# Shaping a nanobody against CbiX

A glutamine near the end of a helix stands out on this face of the cobalamin biosynthesis protein CbiX from Nitrosomonadales, offering a binder hydrogen bonds through its side chain and its backbone alike. All structures and binding effects described here are model predictions, so experiments could tell a different story.

Target sequence: MASAIILFAHGARDPEWARPFHGILARLQQILPDTPVMVAYLECVQPTLADAVTQLAEEGTTSITLIPMFLARGGHLKEDLPKRLDLIRQQHPELNFNISPAIGEVDAILQNLADWVYQEHQRNKKPA

Starting nanobody: QVQLQESGGGLVQAGGSLRLSCAASGNISGIYFMGWYRQAPGKEREFVAGIGYDITLYADSVKGRFTISRDNAKNTVYLQMNSLKPEDTAVYYCAAKRINRLYAYWGQGTQVTVSS

In silico complex, binder last:
């Protein structure tokens, strides 16, 4: 059984938009060196989610963990992702998809963000 | 499409130093990670050190002793290994990961042997 991870992100025309995902990918390479990890995009940038799944299936993947990399829960994510997955499942009926909560719905992640915001605020209160 | 060439391995006494090099060639655009893994006989391959766009990472067992660095003009990463211990004896593999590729590219490995 071959498993893979897709980080599903919004995408943007500016290539710098994706830089934080390279940091995540580097950390995942450390702990999961033999697991394929891809970033797939909702818009503006290739690969799309469907393209990423097709590529993984062609390379023998049978199980995909899908991580929605969104802080905000928008109508597009709640409506568009299930529709996209339905189409993809029709094209790849042997694939097993495990969809996590979006990162904005994970308490531990929100706590780390709040801690960082607090520390940044404290740092800016100090004279140079 | 990416070729990785390791060099710099060898035999060294405990407490000594070695510097490993890994030169990348071929279709190297979009490499976002290069790093070192090692495998001793009868053990699983383990992470040693890696370098990405804005980050360096080290296994706890080598922190403070090993330093990874990169020369972008030569597309080469280096692993400076100081205060070597017999437990560092292994084949050291270079790995590179390119954006939009499923699997890392791997070098052939270079032997490091640390004698007591």
């Amino acid at each position: 059984m071959a498993s893979a991870i897709i980080l599903f992100a919004h995408g943007a025309r500016d290539p710098e938009w994706a830089r934080p995902f390279h940091g995540i990918l580097a950390r995942l390479q450390q702990i999961l060196p033999d697991t394929p990890v891809m970033v797939a995009y909702l818009e503006c940038v290739q690969p799309t989610l469907a393209d990423a799944v097709t590529q993984l299936a062609e390379e023998g993947t049978t199980s995909i963990t899908l991580i929605p990399m969104f802080l905000a829960r928008g109508g597009h994510l709640k409506e568009d992702l299930p529709k996209r997955l339905d189409l993809i499942r029709q094209q790849h009926p042997e694939l097993n998809f495990n969809i996590s909560p979006a990162i904005g719905e994970v308490d531990a992640i929100l706590q780390n963000l709040a801690d960082w915001v607090y520390q940044e605020h404290q740092r800016n209160k100090k004279p140079a | 499409q990416v070729q990785l060439q390791e060099s710099g391995g060898g035999l060294v006494q405990a407490g000594g130093s070695l510097r490993l090099s890994c030169a990348a060639s071929g279709n190297i655009s979009g490499i976002y990670f290069m790093g070192w893994y090692r495998q001793a006989p009868g053990k699983e391959r383990e992470f040693v050190a890696g370098i990405g766009y804005d980050i360096t990472l080290y296994a706890d067992s080598v922190k403070g002793r090993f330093t990874i660095s990169r020369d972008n003009a030569k597309n080469t990463v280096y692993l400076q290994m100081n205060s070597l211990k017999p437990e560092d004896t292994a084949v050291y593999y270079c790995a590179a990961k390119r954006i939009n590729r499923l699997y890392a590219y791997w070098g052939q490995g270079t032997q490091v042997t640390v004698s007591s």

Numbering is sequential along each chain, with no antibody scheme. The glutamine is target Gln29, met at the start by binder Phe33 and Tyr37. The nanobody's CDR1 and CDR2 loops lie along the same helix, while CDR3 reaches toward target Pro36, Met38 and Glu59. Each variant is compared with the parent, the best design so far.

## 1. What comes of changing lysine 97 to arginine in CDR3?

The substitution is predicted to be advantageous. Lysine only grazes target Gln29 and Val37, whereas arginine rests against Gln29 and hydrogen-bonds to it, probably helped by its longer reach. Binder Leu102 also gains a backbone hydrogen bond with target Val37, though binder Asn100 loses its bond to target Gln55. Arg97 is carried forward.

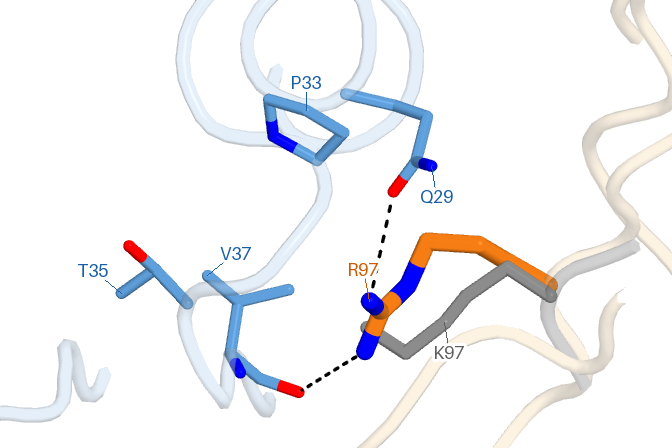
Lysine 97 to arginine beside target Gln29 and Val37, with the old side chain gray, the new one orange and target residues blue. Throughout, dashed lines are the polar contacts of just the one model drawn; the description keeps to bonds found in a majority of the models.

## 2. How does tyrosine 32 to leucine fare alongside tyrosine 103 to histidine?

The pair is predicted to be severely damaging. In the parent, CDR1's Tyr32 lies against target His22, Leu25 and Ala26, and CDR3's Tyr103 against target Pro36 and Glu59. The variant has no reliable modelled placement, and this result alone cannot divide the blame.

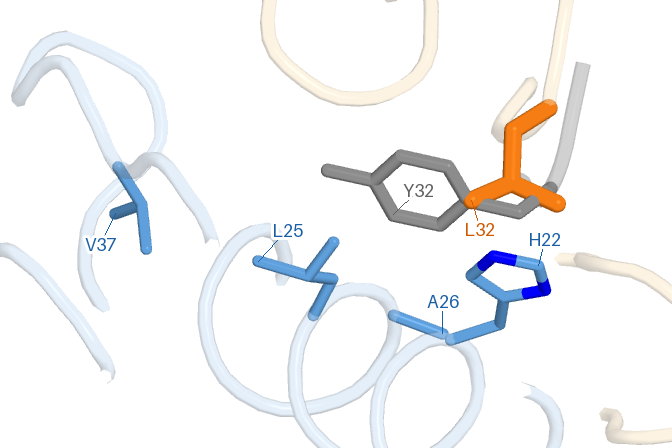
Tyrosine 32 to leucine, with target His22, Leu25, Ala26 and Val37.

## 3. What about tyrosine 32 to leucine alone?

This too is predicted to be highly damaging, and the docking is again uncertain. Leucine is hydrophobic, but it probably cannot cover target His22 and Leu25 as a broad aromatic ring does. The parent keeps Tyr32.

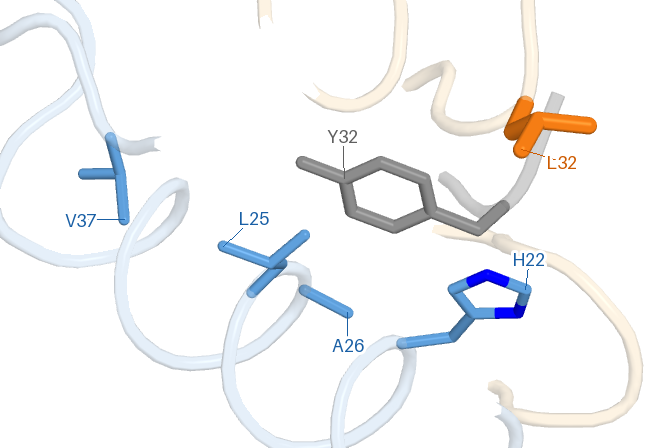
Tyrosine 32 to leucine near target His22, Leu25 and Ala26.

## 4. What follows from changing leucine 57 to tyrosine in CDR2?

The prediction is strongly damaging. Binder Leu57 sits against target Arg27, and with tyrosine no dependable complex emerges. The larger ring may not fit beside the helix, though there are no new contacts to confirm this. Leu57 stays.

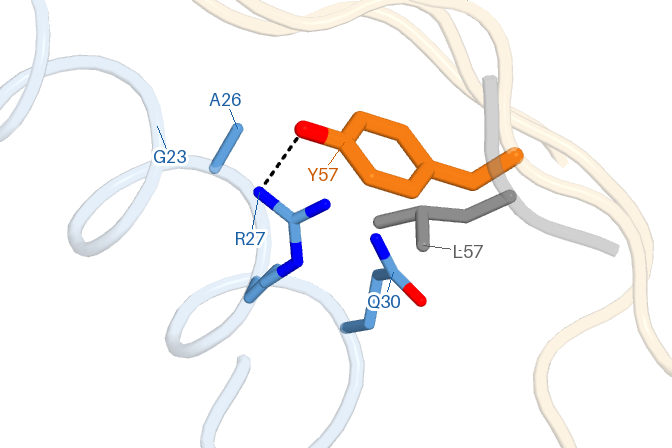
Leucine 57 to tyrosine, with target Gly23, Ala26, Arg27 and Gln30.

## 5. What does leucine 102 to glycine do in CDR3?

It is predicted to be highly advantageous. Leucine's contacts with target Pro36, Met38, Gln55 and Leu56 disappear, but the backbone pairing with target Val37 survives. The backbones of binder Gly102 and Tyr103 now hydrogen-bond to target Glu59, and binder Arg97 bonds to the backbone of target Leu32. Removing the side chain seems to let the loop settle closer, trading nonpolar contact for well-placed hydrogen bonds. Gly102 joins the parent.

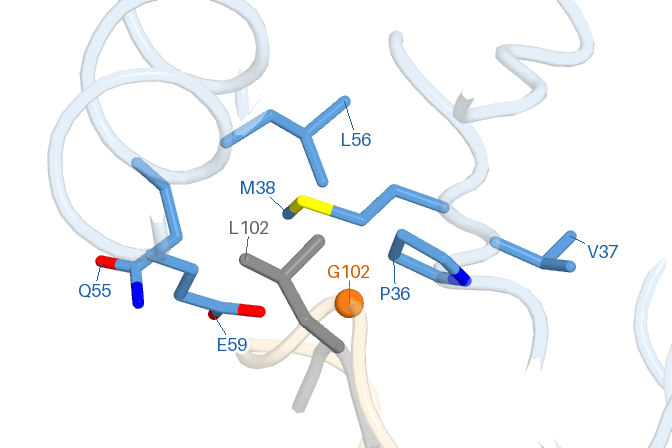
Leucine 102 to glycine among target Pro36, Val37, Met38 and Glu59.

## 6. How does CDR2 respond to isoleucine 55 to proline?

A damaging effect is predicted. Isoleucine leans on target Arg27, which proline hardly reaches. The salt bridge from binder Asp54 to target Arg19 also goes, as do CDR3's backbone bonds to target Glu59. Proline's rigid ring may reshape the loop and shift the whole nanobody. Ile55 is retained.

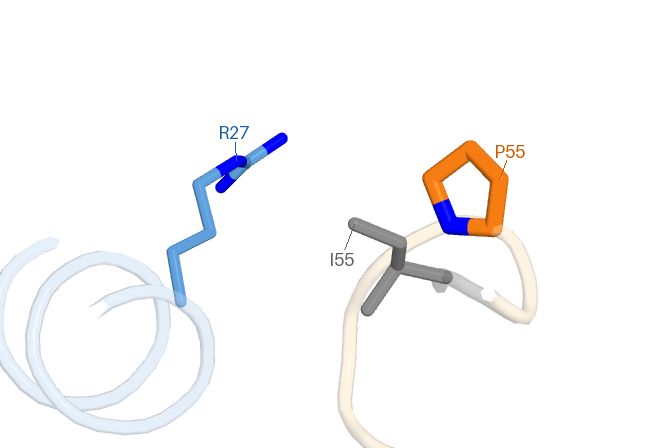
Isoleucine 55 to proline near target Arg27, with the old binder laid onto the new pose.

## 7. What if tyrosine 32 to aspartate accompanies glycine 102 to leucine?

Together they are predicted to be very damaging, leaving no trustworthy binding geometry. Aspartate removes the ring that covers target His22 and Leu25, while leucine reverses the earlier gain near target Glu59. Either could contribute, and neither is kept.

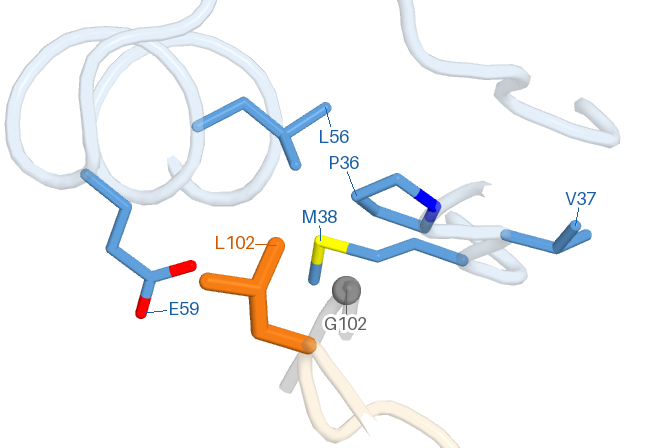
Glycine 102 to leucine, with target Pro36, Val37, Met38, Leu56 and Glu59.

## 8. What is the effect of arginine 101 to glutamate in CDR3?

This charge reversal is predicted to be damaging. Neither residue makes much contact with the target, yet the neighbouring binder backbone loses its hydrogen bonds to target Glu59, and binder Asp54 loses its salt bridge to target Arg19. Repulsion between the new glutamate and target Glu59 is a plausible cause. The parent keeps Arg101.

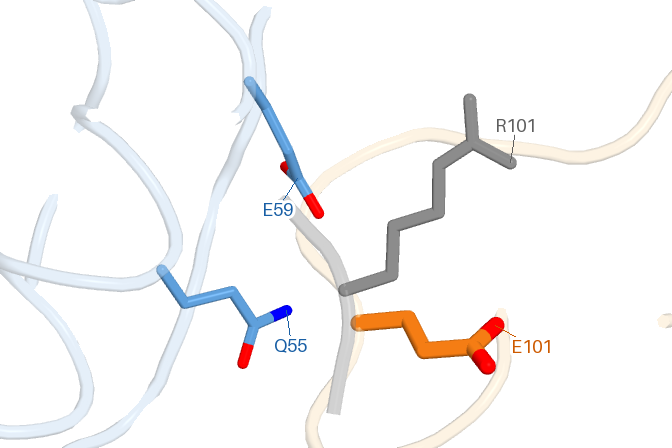
Arginine 101 to glutamate beside target Gln55 and Glu59.

## 9. How do glycine 102 to arginine and tyrosine 103 to tryptophan fare together?

The variant is predicted to be severely damaging, despite attractive new contacts. Binder Arg102 forms a salt bridge with target Glu59, and binder Trp103 hydrogen-bonds to the same residue. However, the loop's backbone bonds to target Val37 and Glu59 vanish, along with the bond from binder Arg97 to target Leu32. Side-chain contacts apparently cannot replace a close backbone fit here, and the parent stands.

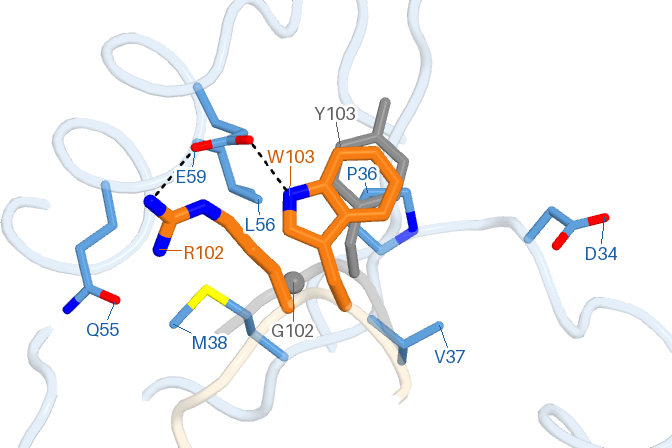
Glycine 102 to arginine and tyrosine 103 to tryptophan, with target Pro36, Val37 and Glu59.

## 10. What happens with isoleucine 99 to proline in CDR3?

Proline is predicted to be tolerated, with essentially no change. Old and new residues alike only brush target His22 and Met38, so there seems little to lose, and the loop appears to accept the rigid ring. With no clear gain, Ile99 remains.

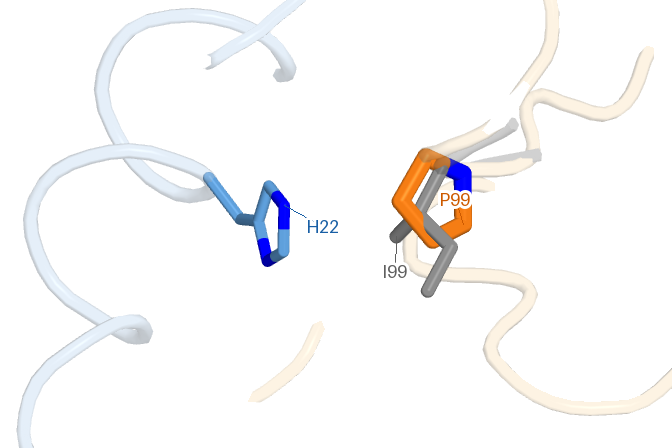
Isoleucine 99 to proline near target His22.

## 11. Where does glycine 102 to phenylalanine lead?

It is predicted to be strongly damaging. The parent's Gly102 bonds through its backbone to target Val37 and Glu59, while the variant cannot be placed with confidence. A bulky ring probably blocks that close approach, so glycine stays.

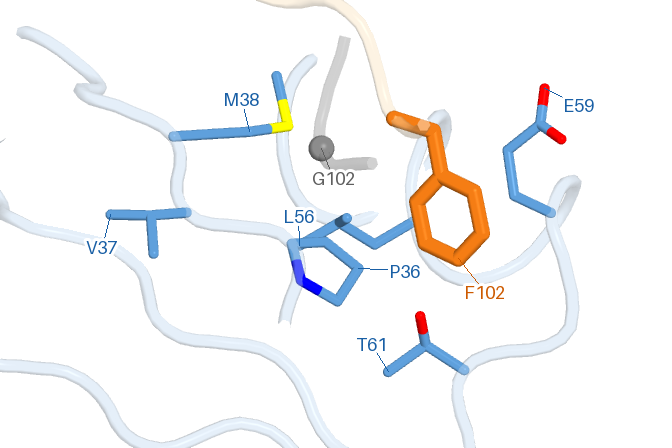
Glycine 102 to phenylalanine among target Val37, Met38, Leu56 and Glu59.

## 12. What results from phenylalanine 33 to tyrosine with tyrosine 103 to lysine?

The combination is predicted to be advantageous. In CDR1, Tyr33 keeps phenylalanine's contacts with target Ala26 and Gln29. In CDR3, Lys103 preserves the contacts with target Pro36 and Glu59 and adds a hydrogen bond to the latter's backbone. Binder Arg97 gains contact with target Val37, though binder Tyr37 loses its bond to the side chain of target Gln29. Lysine's positive charge may suit its acidic neighbour, but neither substitution is tested alone. Both are carried forward.

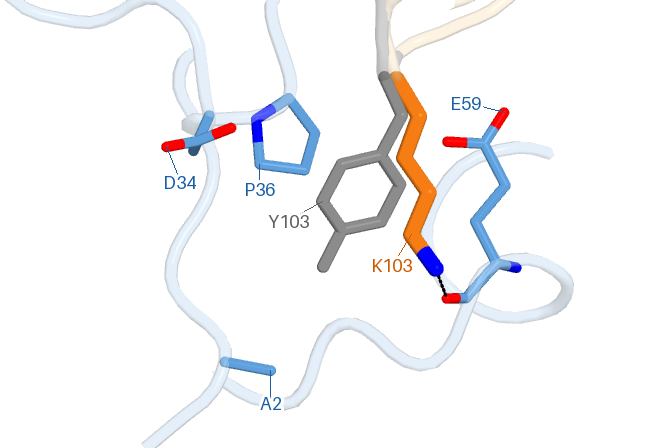
Tyrosine 103 to lysine, with target Asp34, Pro36 and Glu59.

## 13. What if glycine 102 to tyrosine is paired with lysine 103 to tyrosine?

A very damaging outcome is predicted. The parent's hydrogen bonds to target Val37 and Glu59 give way to an uncertain placement. Earlier parents accommodate Tyr103, so bulk at binder position 102 is the likelier cause. The parent is unchanged.

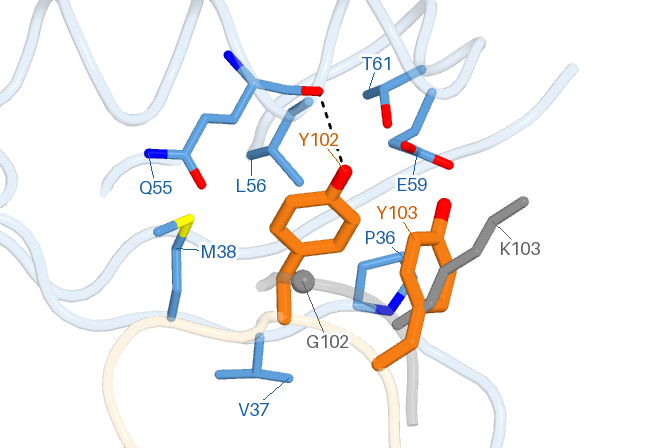
Glycine 102 to tyrosine and lysine 103 to tyrosine near target Pro36, Val37 and Glu59.

## 14. How does CDR2 take tyrosine 53 to histidine with aspartate 54 to phenylalanine?

The pair is predicted to be highly damaging. Binder His53 still touches target His22 but loses tyrosine's contact with target Arg19. Binder Phe54 lies against that arginine but cannot form aspartate's salt bridge. The lost charge pairing is a reasonable suspect, although the substitutions are not separated. Neither is kept.

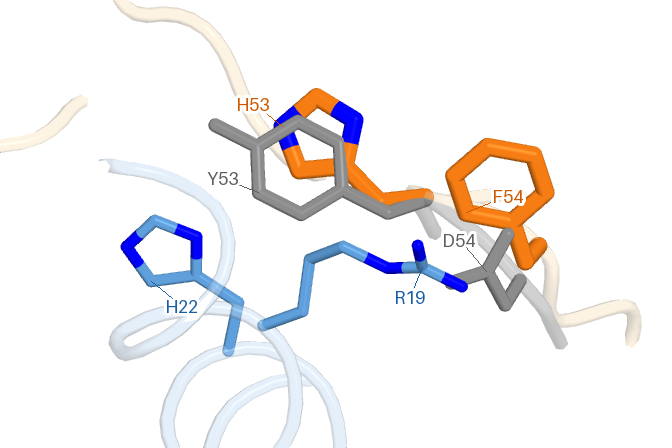
Tyrosine 53 to histidine and aspartate 54 to phenylalanine, with target Arg19 and His22.

## 15. What does tyrosine 32 to aspartate do by itself?

It is predicted to be severely damaging. Tyrosine covers target His22 and Leu25, whereas aspartate makes no lasting contact. Binder Tyr53, Ile55 and Arg97 also lose their respective contacts with target Arg19, Arg27 and Val37. As with leucine, the result suggests that the ring helps seat the whole binder. Tyr32 stays.

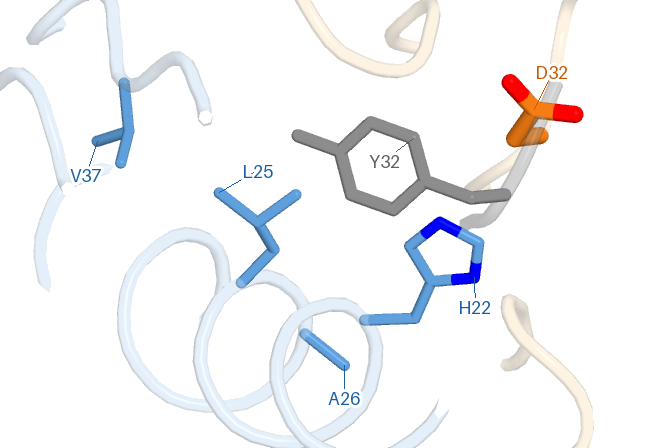
Tyrosine 32 to aspartate beside target His22, Leu25, Ala26 and Val37.

## Which design comes out best?

The best design combines phenylalanine 33 to tyrosine, lysine 97 to arginine, leucine 102 to glycine and tyrosine 103 to lysine. Together these are predicted to be highly advantageous over the start, and the interface is modelled with confidence.

Final nanobody: QVQLQESGGGLVQAGGSLRLSCAASGNISGIYYMGWYRQAPGKEREFVAGIGYDITLYADSVKGRFTISRDNAKNTVYLQMNSLKPEDTAVYYCAARRINRGKAYWGQGTQVTVSS

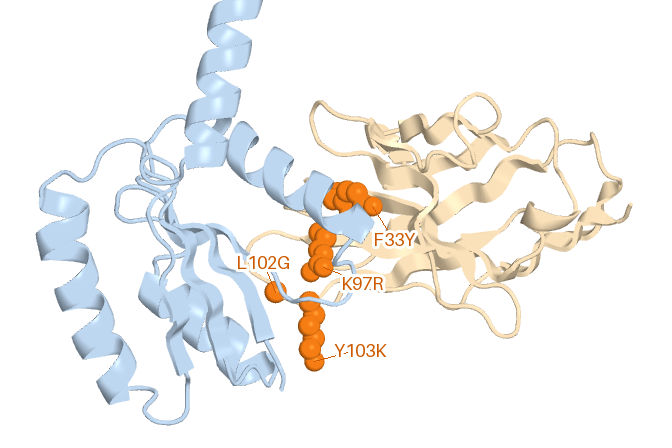
The whole final complex, with the target pale blue, the binder pale orange and side chains that differ from the start as orange spheres.

## What does this target want from a binder?

The predictions favor a CDR3 whose backbone bonds directly to target Val37 and Glu59, with glycine at binder position 102. They also favor arginine at binder position 97, reaching target Gln29 and the loop beyond it, and binder Tyr33 and Lys103 as a pair. Along the helix, they favor the ring of binder Tyr32 over target His22 and Leu25, binder Tyr53 and acidic Asp54 at target Arg19, and aliphatic binder Ile55 and Leu57 against target Arg27.

Within the binder, proline appears tolerated at position 99. The predictions argue against leucine or aspartate at 32, proline at 55, tyrosine at 57, glutamate at 101 and, above all, a large side chain at 102, even one that adds contacts.